# Reading an antibody interface on Cas2, residue by residue

The target is the bacterial CRISPR-associated protein Cas2: MALYFLSYDLRNNRDYQKLYDELKSFGAIQVLESTWCFKRVNTSIAALRDYFKGFIDKDDGLLIDESVGWATYNSNNTPNNLP

The starting binder is an antibody Fv: VH: QVQLQQSGPRLVRPSQTLSLTCAISGDSITADLVAWSWIRQSPSRGLEWLGRTYYRVNWLNDYAVSVKSRITVNPDTSRNQFTLQLNSVTPEDTALYYCARPGGASGPFSFAYWGQGTLVTVSS VL: QSALTQPASVSGSPGQSITISCTGTSSDIGGYDSVSWYQQHPDKAPKVLLYDDDKRPSGVSSRFSGSKSGNTASLTISGLQAEDQADYHCSSYASGRQFVFGGGTKLTVL

Predicted complex (target, then binder):
């Protein structure tokens, strides 16, 4: 089980609910306004990037990061609250 | 190679439940980042997505608005298969039924793998 | 969700280019970059030609190309060949975690 952070820049005024719904289906929690975290097995940062880029627009930005450690300040949530 | 093999009765009477099975080989039903769909095709409606089941943290379902009150899609992990149940059928449910899966390289919104199709007739 | 609108039929001669339109709404084609196109020969399951509006899977001829403007997507087939005679379907992801399909277009090669 590895910890991942997913961050995005959403650059269009379009409905991004498909992205939020898919993140919620992963059990992801929102750490910052544009940053989510989740735990997963049997995957890679490249596989997650290729998957989640299908949920954003062509000119949006996406970052997938596998965490070796984390620290937060005044965040909406932390990885300690992952299920 | 991922292959989808369908089975189930081809004739169903009105008001009964239509039940079909899709057996999966070359992949696991719990494979990450995929979803398992049922799609039907008729001359009057063309292709019509009916619903899907998929595993993320828990088993989840999404159903087409047009059938959500009558449809259930269930996984069977021990047999590596998934089923369609469509209740209270009418002759308008007569169609060629497919199971389908998105392609990993083709993204989550295209159906790259299809079963062979099962023509189901609803009549008395 | 509303079905996507495609012409019922189109025709062309070998070597020509043809275009098939697929029109939806801001809740599907206009709202997501998720248009797929499928080719279907008689008695066969559909085969993916294009995904994510304009991307081709490995093994699909470069004669097939896709584009989108607003709520309308287009499939263009250049260098038309007899084997292109088939039904063509478009699809899109739609709001409310739905998938929608067009009514299909029968392509005749004359």
């Amino acid at each position: 089980m590895a910890l991942y952070f997913l961050s995005y820049d959403l650059r269009n005024n379009r409905d991004y609910q498909k992205l939020y719904d898919e993140l919620k289906s992963f059990g992801a929690i929102q750490v910052l306004e544009s940053t989510w975290c989740f735990k997963r097995v049997n995957t890679s940062i490249a596989a997650l990037r290729d998957y989640f880029k299908g949920f954003i627009d062509k000119d949006d930005g996406l970052l997938i990061d596998e965490s070796v450690g984390w620290a937060t300040y005044n965040s909406n949530n932390t990885p300690n609250n992952l299920p | 190679q991922v292959q989808l093999q369908q089975s189930g009765p081809r004739l169903v009477r009105p008001s009964q439940t239509l039940s079909l099975t899709c057996a999966i080989s070359g992949d696991s039903i719990t494979a990450d980042l995929v979803a398992w769909s049922w799609i039907r095709q008729s001359p009057s409606r063309g292709l019509e997505w009916l619903g899907r089941t998929y595993y993320r943290v828990n088993w989840l379902n999404d159903y087409a608005v047009s059938v959500k009150s009558r449809i259930t899609v269930n996984p069977d992990t021990s047999r590596n298969q998934f089923t369609l149940q469509l209740n209270s059928v009418t002759p308008e449910d007569t169609a060629l039924y497919y199971c389908a899966r998105p392609g990993g390289a083709s993204g989550p919104f295209s159906f790259a793998y299809w079963g062979q199709g099962t023509l189901v007739t609803v009549s008395s | 969700q509303s079905a996507l609108t495609q012409p019922a039929s189109v025709s062309g001669s070998p070597g020509q280019s043809i275009t098939i339109s697929c029109t939806g709404t801001s809740s599907d084609i206009g709202g997501y970059d998720s248009v797929s196109w499928y080719q279907q020969h008689p008695d066969k399951a559909p085969k993916v030609l294009l995904y994510d509006d304009d991307k081709r899977p490995s093994g699909v001829s470069s004669r097939f190309s896709g584009s989108k403007s607003g709520n309308t997507a287009s499939l263009t087939i250049s260098g038309l060949q007899a084997e292109d005679q088939a039904d063509y379907h478009c699809s899109s992801y739609a709001s409310g975690r739905q998938f929608v399909f067009g009514g299909g277009t029968k392509l005749t090669v004359l």

The site includes helical residues from Lys18 to Phe26 and from Ala47 to Phe55, the strand residue Arg40, and charged loop residues such as Arg14, Asp15 and Lys58. All complexes here are models, and the binding outcomes are predicted from them, not measured.

Binder residues carry H: or L: for the heavy or light chain, and target residues have no prefix. Numbering is sequential along each chain. Each candidate is made from, and compared with, the best design so far, called the reference.

## The heavy chain's CDR-H1 and CDR-H3

The first candidate carries H:D32Y, replacing a CDR-H1 aspartate that forms a salt bridge with Arg40. Predicted affinity is much lower. The tyrosine cannot be placed reliably, so its contacts are unknown, but losing the charge partner of Arg40 is a plausible cost.

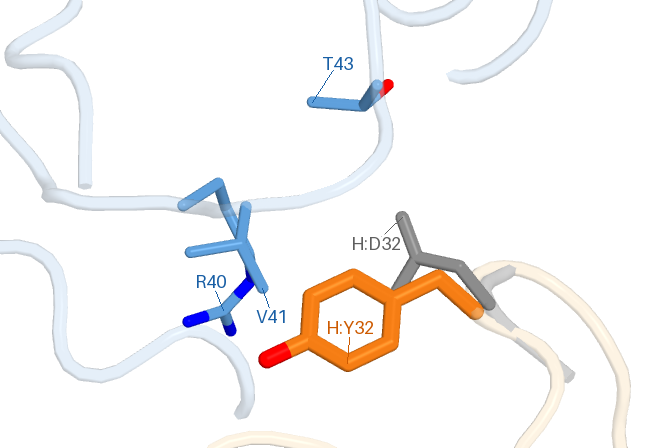
H:D32Y near Arg40, Val41 and Thr43, with the old side chain gray, the new one orange and target residues blue. Each close-up shows one of several predicted models, with close polar atoms joined by dashes; the text follows the consensus of the predictions, so the two can differ.

Next, H:L33F and H:F109W come together. H:Leu33 in CDR-H1 rests against Phe26 and Tyr51, while H:Phe109 in CDR-H3 lies on Gly54 and Phe55. The pair is predicted to strengthen binding greatly and becomes the reference.

H:Phe33 keeps the leucine's partners and also reaches Ala47 and Leu48. H:Trp109 adds contact with Lys18 and a hydrogen bond to the Gly54 backbone, and H:Val57 gains a backbone-to-backbone hydrogen bond with Ser25. The larger side chains probably cover this mostly nonpolar surface better, though this candidate cannot divide the credit.

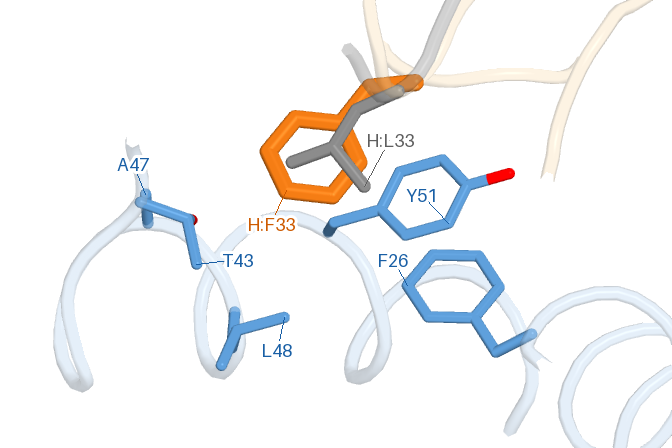
H:L33F among Phe26, Ala47, Leu48 and Tyr51.

H:P102N changes a CDR-H3 proline that has no persistent contact with the target. Computed binding goes up, and the replacement is carried forward. The asparagine has no lasting partner either, although the starting design's salt bridge between L:Asp53 and Lys58 reappears. Altered loop flexibility might be involved, but direct contacts do not explain the gain.

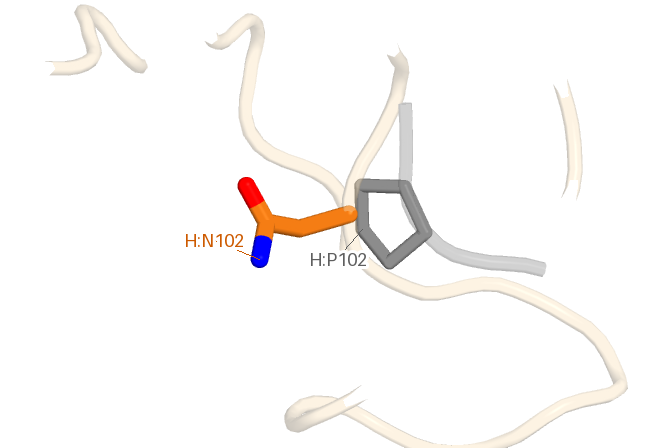
H:P102N, with no target residue near enough to draw.

## CDR-L1 at the charged loops, CDR-H2 at the helix

L:Y32E and L:D33K alter neighbors in CDR-L1. L:Tyr32 hydrogen-bonds to Asp15 and leans on Asp15 and Lys18. L:Asp33 forms salt bridges with Arg14 and Lys58 and a hydrogen bond to the Lys58 backbone, despite lying near Asp57. This candidate is predicted to bind far more weakly.

L:Glu32 touches Arg14 and makes a backbone hydrogen bond with Lys18, while L:Lys33 finds no stable partner. The L:Asp53 salt bridge disappears, as do the hydrogen bonds from L:Gly31 to Arg14 and H:Arg56 to Tyr51. Repulsion of the lysine by Arg14 and Lys58 is a likely contributor, though neither replacement is tested alone.

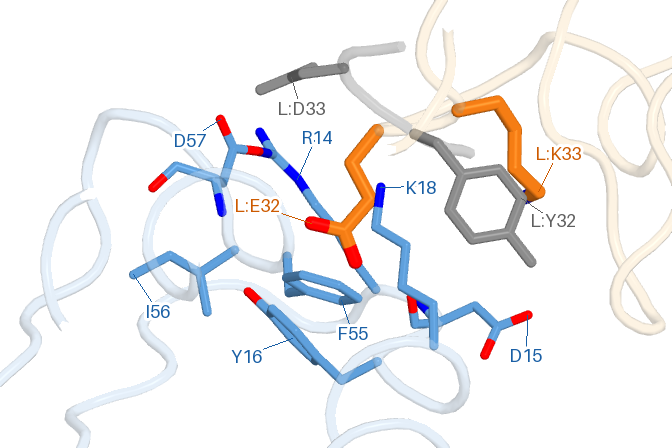
L:Y32E and L:D33K with Arg14, Asp15, Lys18 and Asp57.

L:Y32W puts a larger ring where the tyrosine meets Asp15 and Lys18. The replacement is predicted to impair binding. Tryptophan stays against Lys18 but gives up Asp15. L:Asp33 loses Arg14 and its hydrogen bond to the Lys58 backbone, and L:Asp53 loses Lys58, suggesting that the extra bulk disturbs the surrounding polar network.

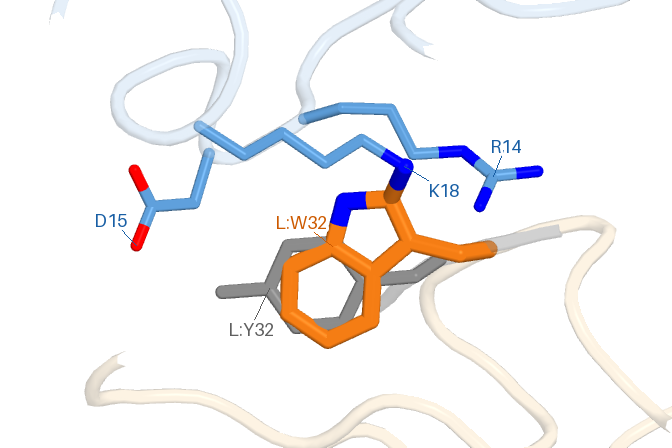
L:Y32W beside Arg14, Asp15 and Lys18.

In CDR-H2, H:R56H replaces an arginine that forms a salt bridge with Glu22, lies along Ser25 and Phe26, and hydrogen-bonds to Tyr51. Computed binding goes down sharply. Histidine keeps the packing and hydrogen-bonds to Glu22 and Ser25, but the salt bridge, the Tyr51 bond and the H:Val57 backbone bond are gone. A shorter, mostly neutral side chain apparently cannot match arginine's reach and charge.

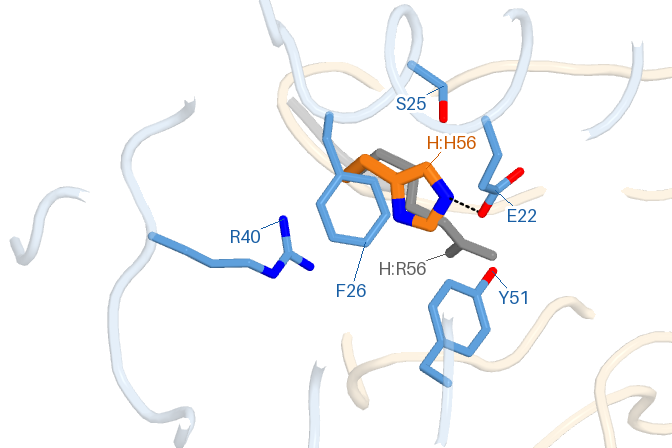
H:R56H with Glu22, Ser25, Phe26 and Tyr51.

Another candidate combines L:Y32W with L:D33G, replacing both the tyrosine at Asp15 and the aspartate that bridges Arg14 and Lys58. Its predicted affinity is far lower. The tryptophan now spreads across Arg14, Lys18, Phe55, Ile56 and Asp57, with a backbone hydrogen bond to Lys18. Glycine only grazes Lys18, and the L:Asp53 salt bridge is lost. Broader packing seems a poor trade for paired charges here.

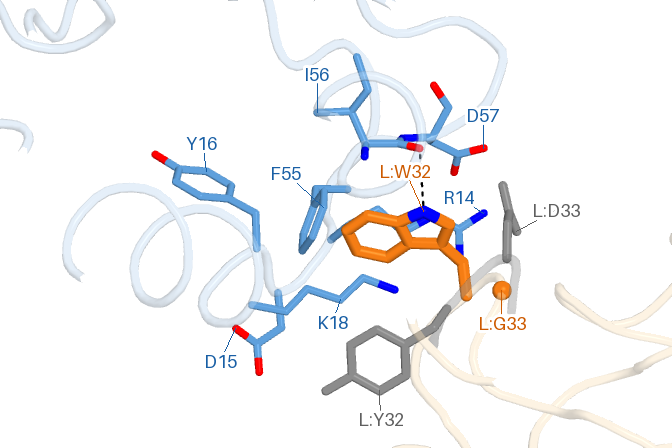
L:Y32W and L:D33G with Arg14, Lys18, Phe55, Ile56 and Asp57.

## Packing along the helices

H:F33I puts a branched aliphatic side chain in place of the ring that touches Phe26, Ala47, Leu48 and Tyr51. It is predicted to weaken binding substantially. Isoleucine retains only Tyr51, probably because it is too short to span the patch.

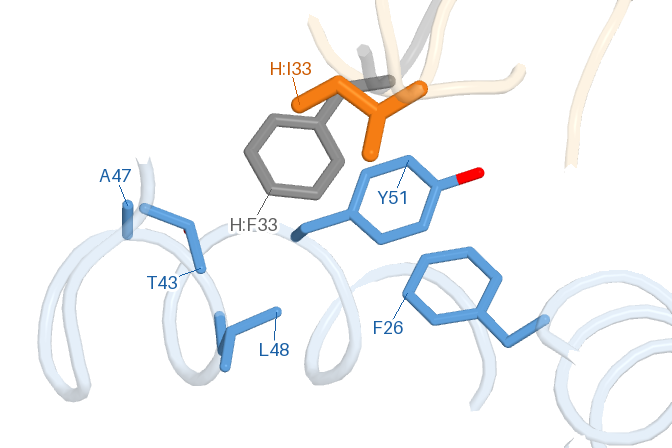
H:F33I facing Phe26, Ala47, Leu48 and Tyr51.

In CDR-L3, L:Y93N replaces a tyrosine that rests on Lys18. Predicted affinity is essentially unchanged, so the reference stays. Asparagine hardly reaches Lys18 and L:Tyr32 loses its packing there. Meanwhile L:Asp33 gains a salt bridge to Lys18, leaves the vicinity of Asp57 and drops its hydrogen bond to the Lys58 backbone. These shifts may roughly cancel.

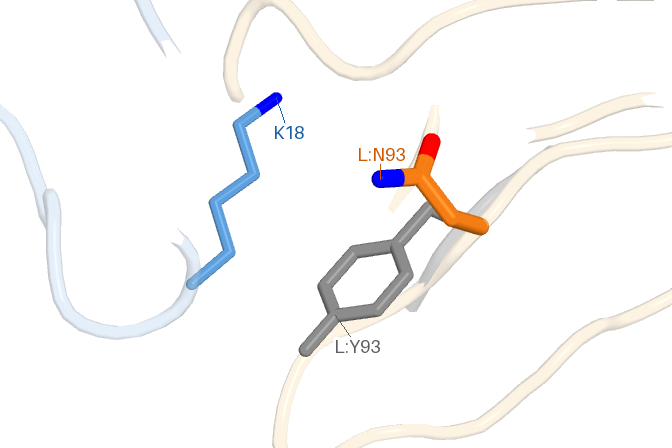
L:Y93N next to Lys18.

H:L60Y changes a CDR-H2 leucine in contact with Ser25. Computed binding holds about level, and the leucine is kept. Tyrosine touches the same serine, while H:Val57 picks up Gly27. The ring finds no new partner, which may be why its size brings no benefit.

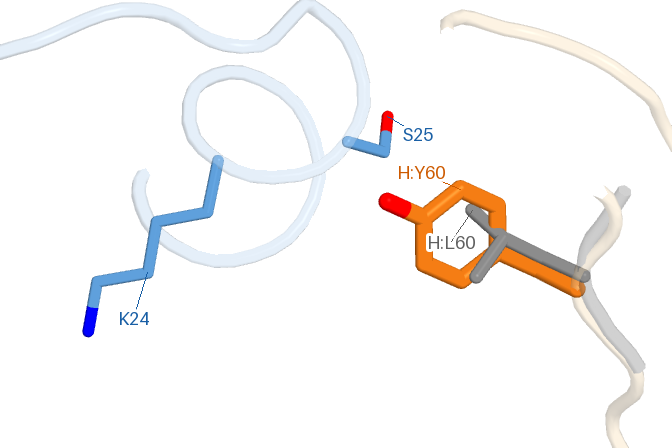
H:L60Y alongside Lys24 and Ser25.

H:F33L restores the starting leucine where phenylalanine spans Phe26, Ala47, Leu48 and Tyr51. The candidate is predicted to bind more weakly. Leucine holds Phe26 and Tyr51 but misses Ala47 and Leu48. Because H:Trp109 remains, this isolates a contribution from H:Phe33, most likely through its longer reach.

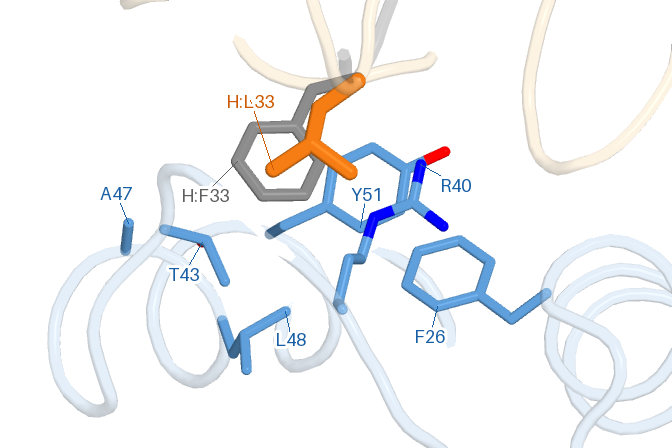
H:F33L with Phe26, Ala47, Leu48 and Tyr51.

## Around Lys18, Phe55 and Tyr51

With L:Y32I, a purely nonpolar side chain replaces the tyrosine that contacts Asp15 and Lys18. Predicted affinity is much lower. Isoleucine settles against Lys18, Phe55 and Ile56 but cannot hydrogen-bond through its side chain. Arg14 loses its bonds to L:Gly31 and L:Asp33, and the latter also releases the Lys58 backbone. Nonpolar contact again appears unable to make up for the loop's polar interactions.

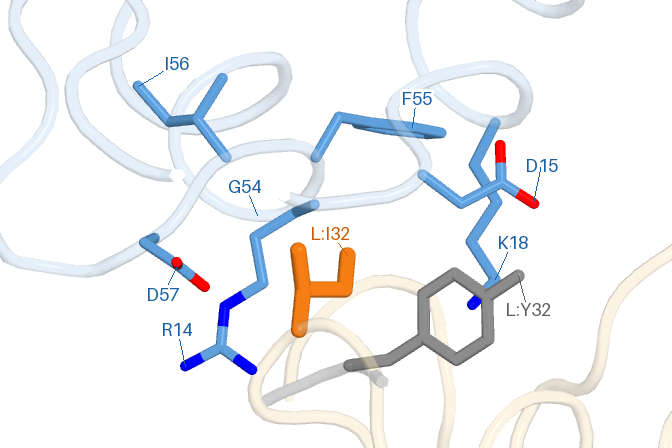
L:Y32I amid Arg14, Asp15, Lys18, Phe55 and Ile56.

H:W109V replaces the indole that covers Lys18, Gly54 and Phe55 and hydrogen-bonds to the Gly54 backbone. This is predicted to impair binding severely. Valine merely brushes Phe55, and the H:Val57 backbone bond is lost. New contacts from H:Pro108 to Tyr51 and L:Ser34 to Lys18 do not compensate. Glycine leaves the helix backbone exposed, which probably suits a broad, flat ring.

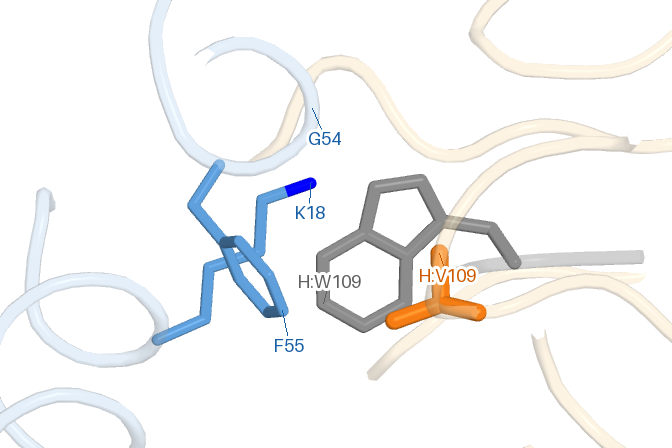
H:W109V opposite Lys18, Gly54 and Phe55.

H:F33V and H:W109L together exchange the ring on the Phe26 and Tyr51 patch and the ring over Gly54 and Phe55. Computed binding goes down steeply. Valine reaches Phe26 and Tyr51, and leucine only Phe55. The H:Val57 backbone bond and the packing of L:Tyr32 against Asp15 also go. Both smaller side chains likely leave surface uncovered, in line with the single replacements at these positions.

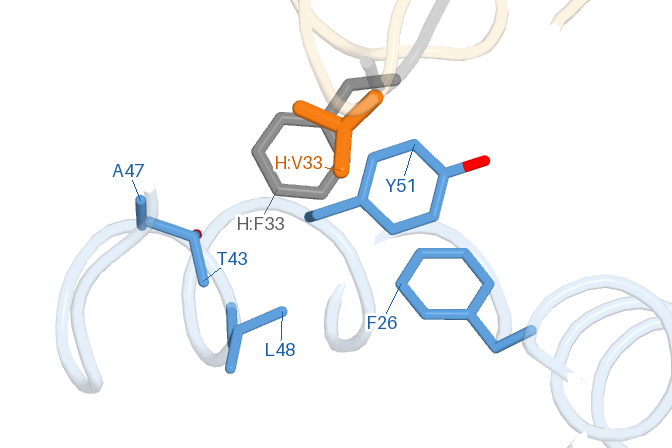
H:F33V near Phe26, Ala47, Leu48 and Tyr51.

H:F33I with H:W109T replaces the same rings, at Tyr51 and Phe55 respectively, with beta-branched side chains. The combination is predicted to bind far more weakly. The model leaves both new residues' positions uncertain, so no contacts can be read from it. H:F33I is already costly alone, and the threonine's share is unknown.

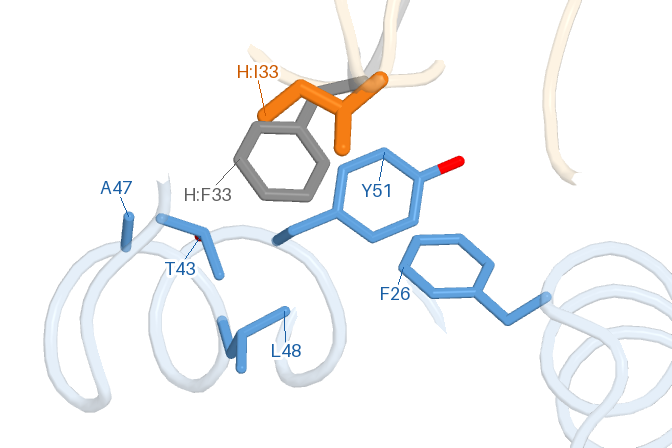
H:F33I shown with Phe26, Thr43, Ala47, Leu48 and Tyr51.

## Polar contacts from Asp15 to Glu22

L:Y32H substitutes an imidazole for the phenol that hydrogen-bonds to Asp15 and touches Lys18. It is predicted to improve binding, and this candidate becomes the reference. Histidine both rests against Lys18 and hydrogen-bonds to it, while L:Ser95 takes over bonding to Asp15. Unlike tryptophan or isoleucine, this compact polar ring seems to fit without disturbing L:Asp33.

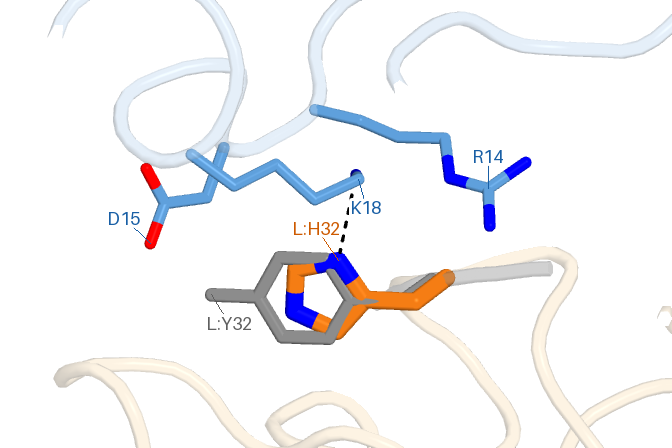
L:Y32H with Arg14, Asp15 and Lys18.

H:R56Y replaces the arginine that contacts Glu22, Ser25, Phe26 and Tyr51 and, in this reference, also makes a backbone hydrogen bond with Arg40. Predicted affinity is far lower. No dependable placement emerges for the tyrosine, but like histidine at this position, it presumably misses the charge pairing with Glu22.

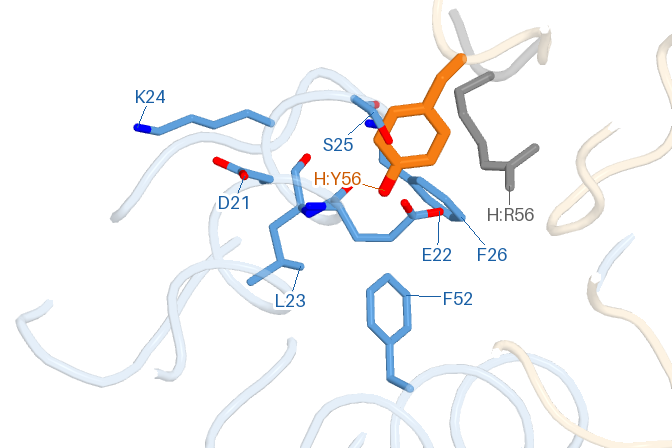
H:R56Y laid onto the reference pose, with Glu22, Ser25 and Phe26.

## What this Cas2 surface wants

The best design overall carries H:L33F, H:P102N, H:F109W and L:Y32H. It is predicted to bind far more tightly than the start, and its interface is modeled with confidence.

Its sequence is: VH: QVQLQQSGPRLVRPSQTLSLTCAISGDSITADFVAWSWIRQSPSRGLEWLGRTYYRVNWLNDYAVSVKSRITVNPDTSRNQFTLQLNSVTPEDTALYYCARNGGASGPWSFAYWGQGTLVTVSS VL: QSALTQPASVSGSPGQSITISCTGTSSDIGGHDSVSWYQQHPDKAPKVLLYDDDKRPSGVSSRFSGSKSGNTASLTISGLQAEDQADYHCSSYASGRQFVFGGGTKLTVL

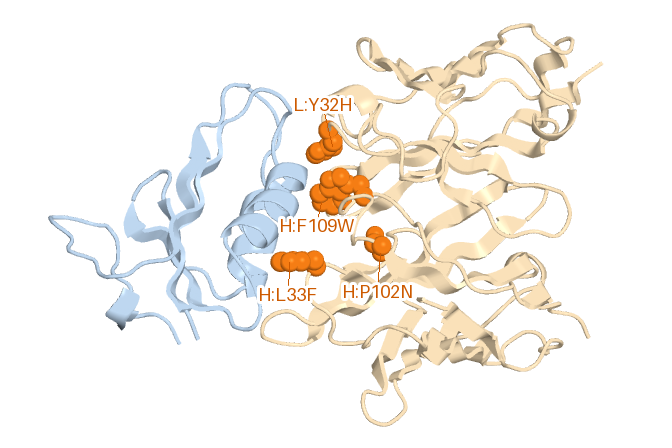
The whole final complex, with Cas2 pale blue, the binder pale orange and side chains that differ from the start as orange spheres.

The predictions favor large aromatic side chains on the helices: phenylalanine at H:33 to span Phe26, Ala47, Leu48 and Tyr51, and tryptophan at H:109 over Gly54 and Phe55. Every candidate with a smaller, nonaromatic residue at either position has lower predicted affinity, although tryptophan's advantage over the original H:Phe109 is never isolated.

Around these rings, the models favor complementary charges: H:Asp32 for Arg40, H:Arg56 for Glu22, and L:Asp33 for Arg14 and Lys58, the last tested only in paired replacements. L:Asp53 and L:Arg97 also form salt bridges, with Lys58 and Asp21, but are never varied. At L:32 a modest ring that can hydrogen-bond fares best, with histidine ahead of tyrosine. Asparagine is preferred to proline at H:102 for unclear reasons, while H:60 and L:93 each tolerate the one replacement tried.

The predictions argue against shrinking the heavy-chain rings, removing or reversing the paired charges, and trading the polar bonds of CDR-L1 for hydrophobic bulk.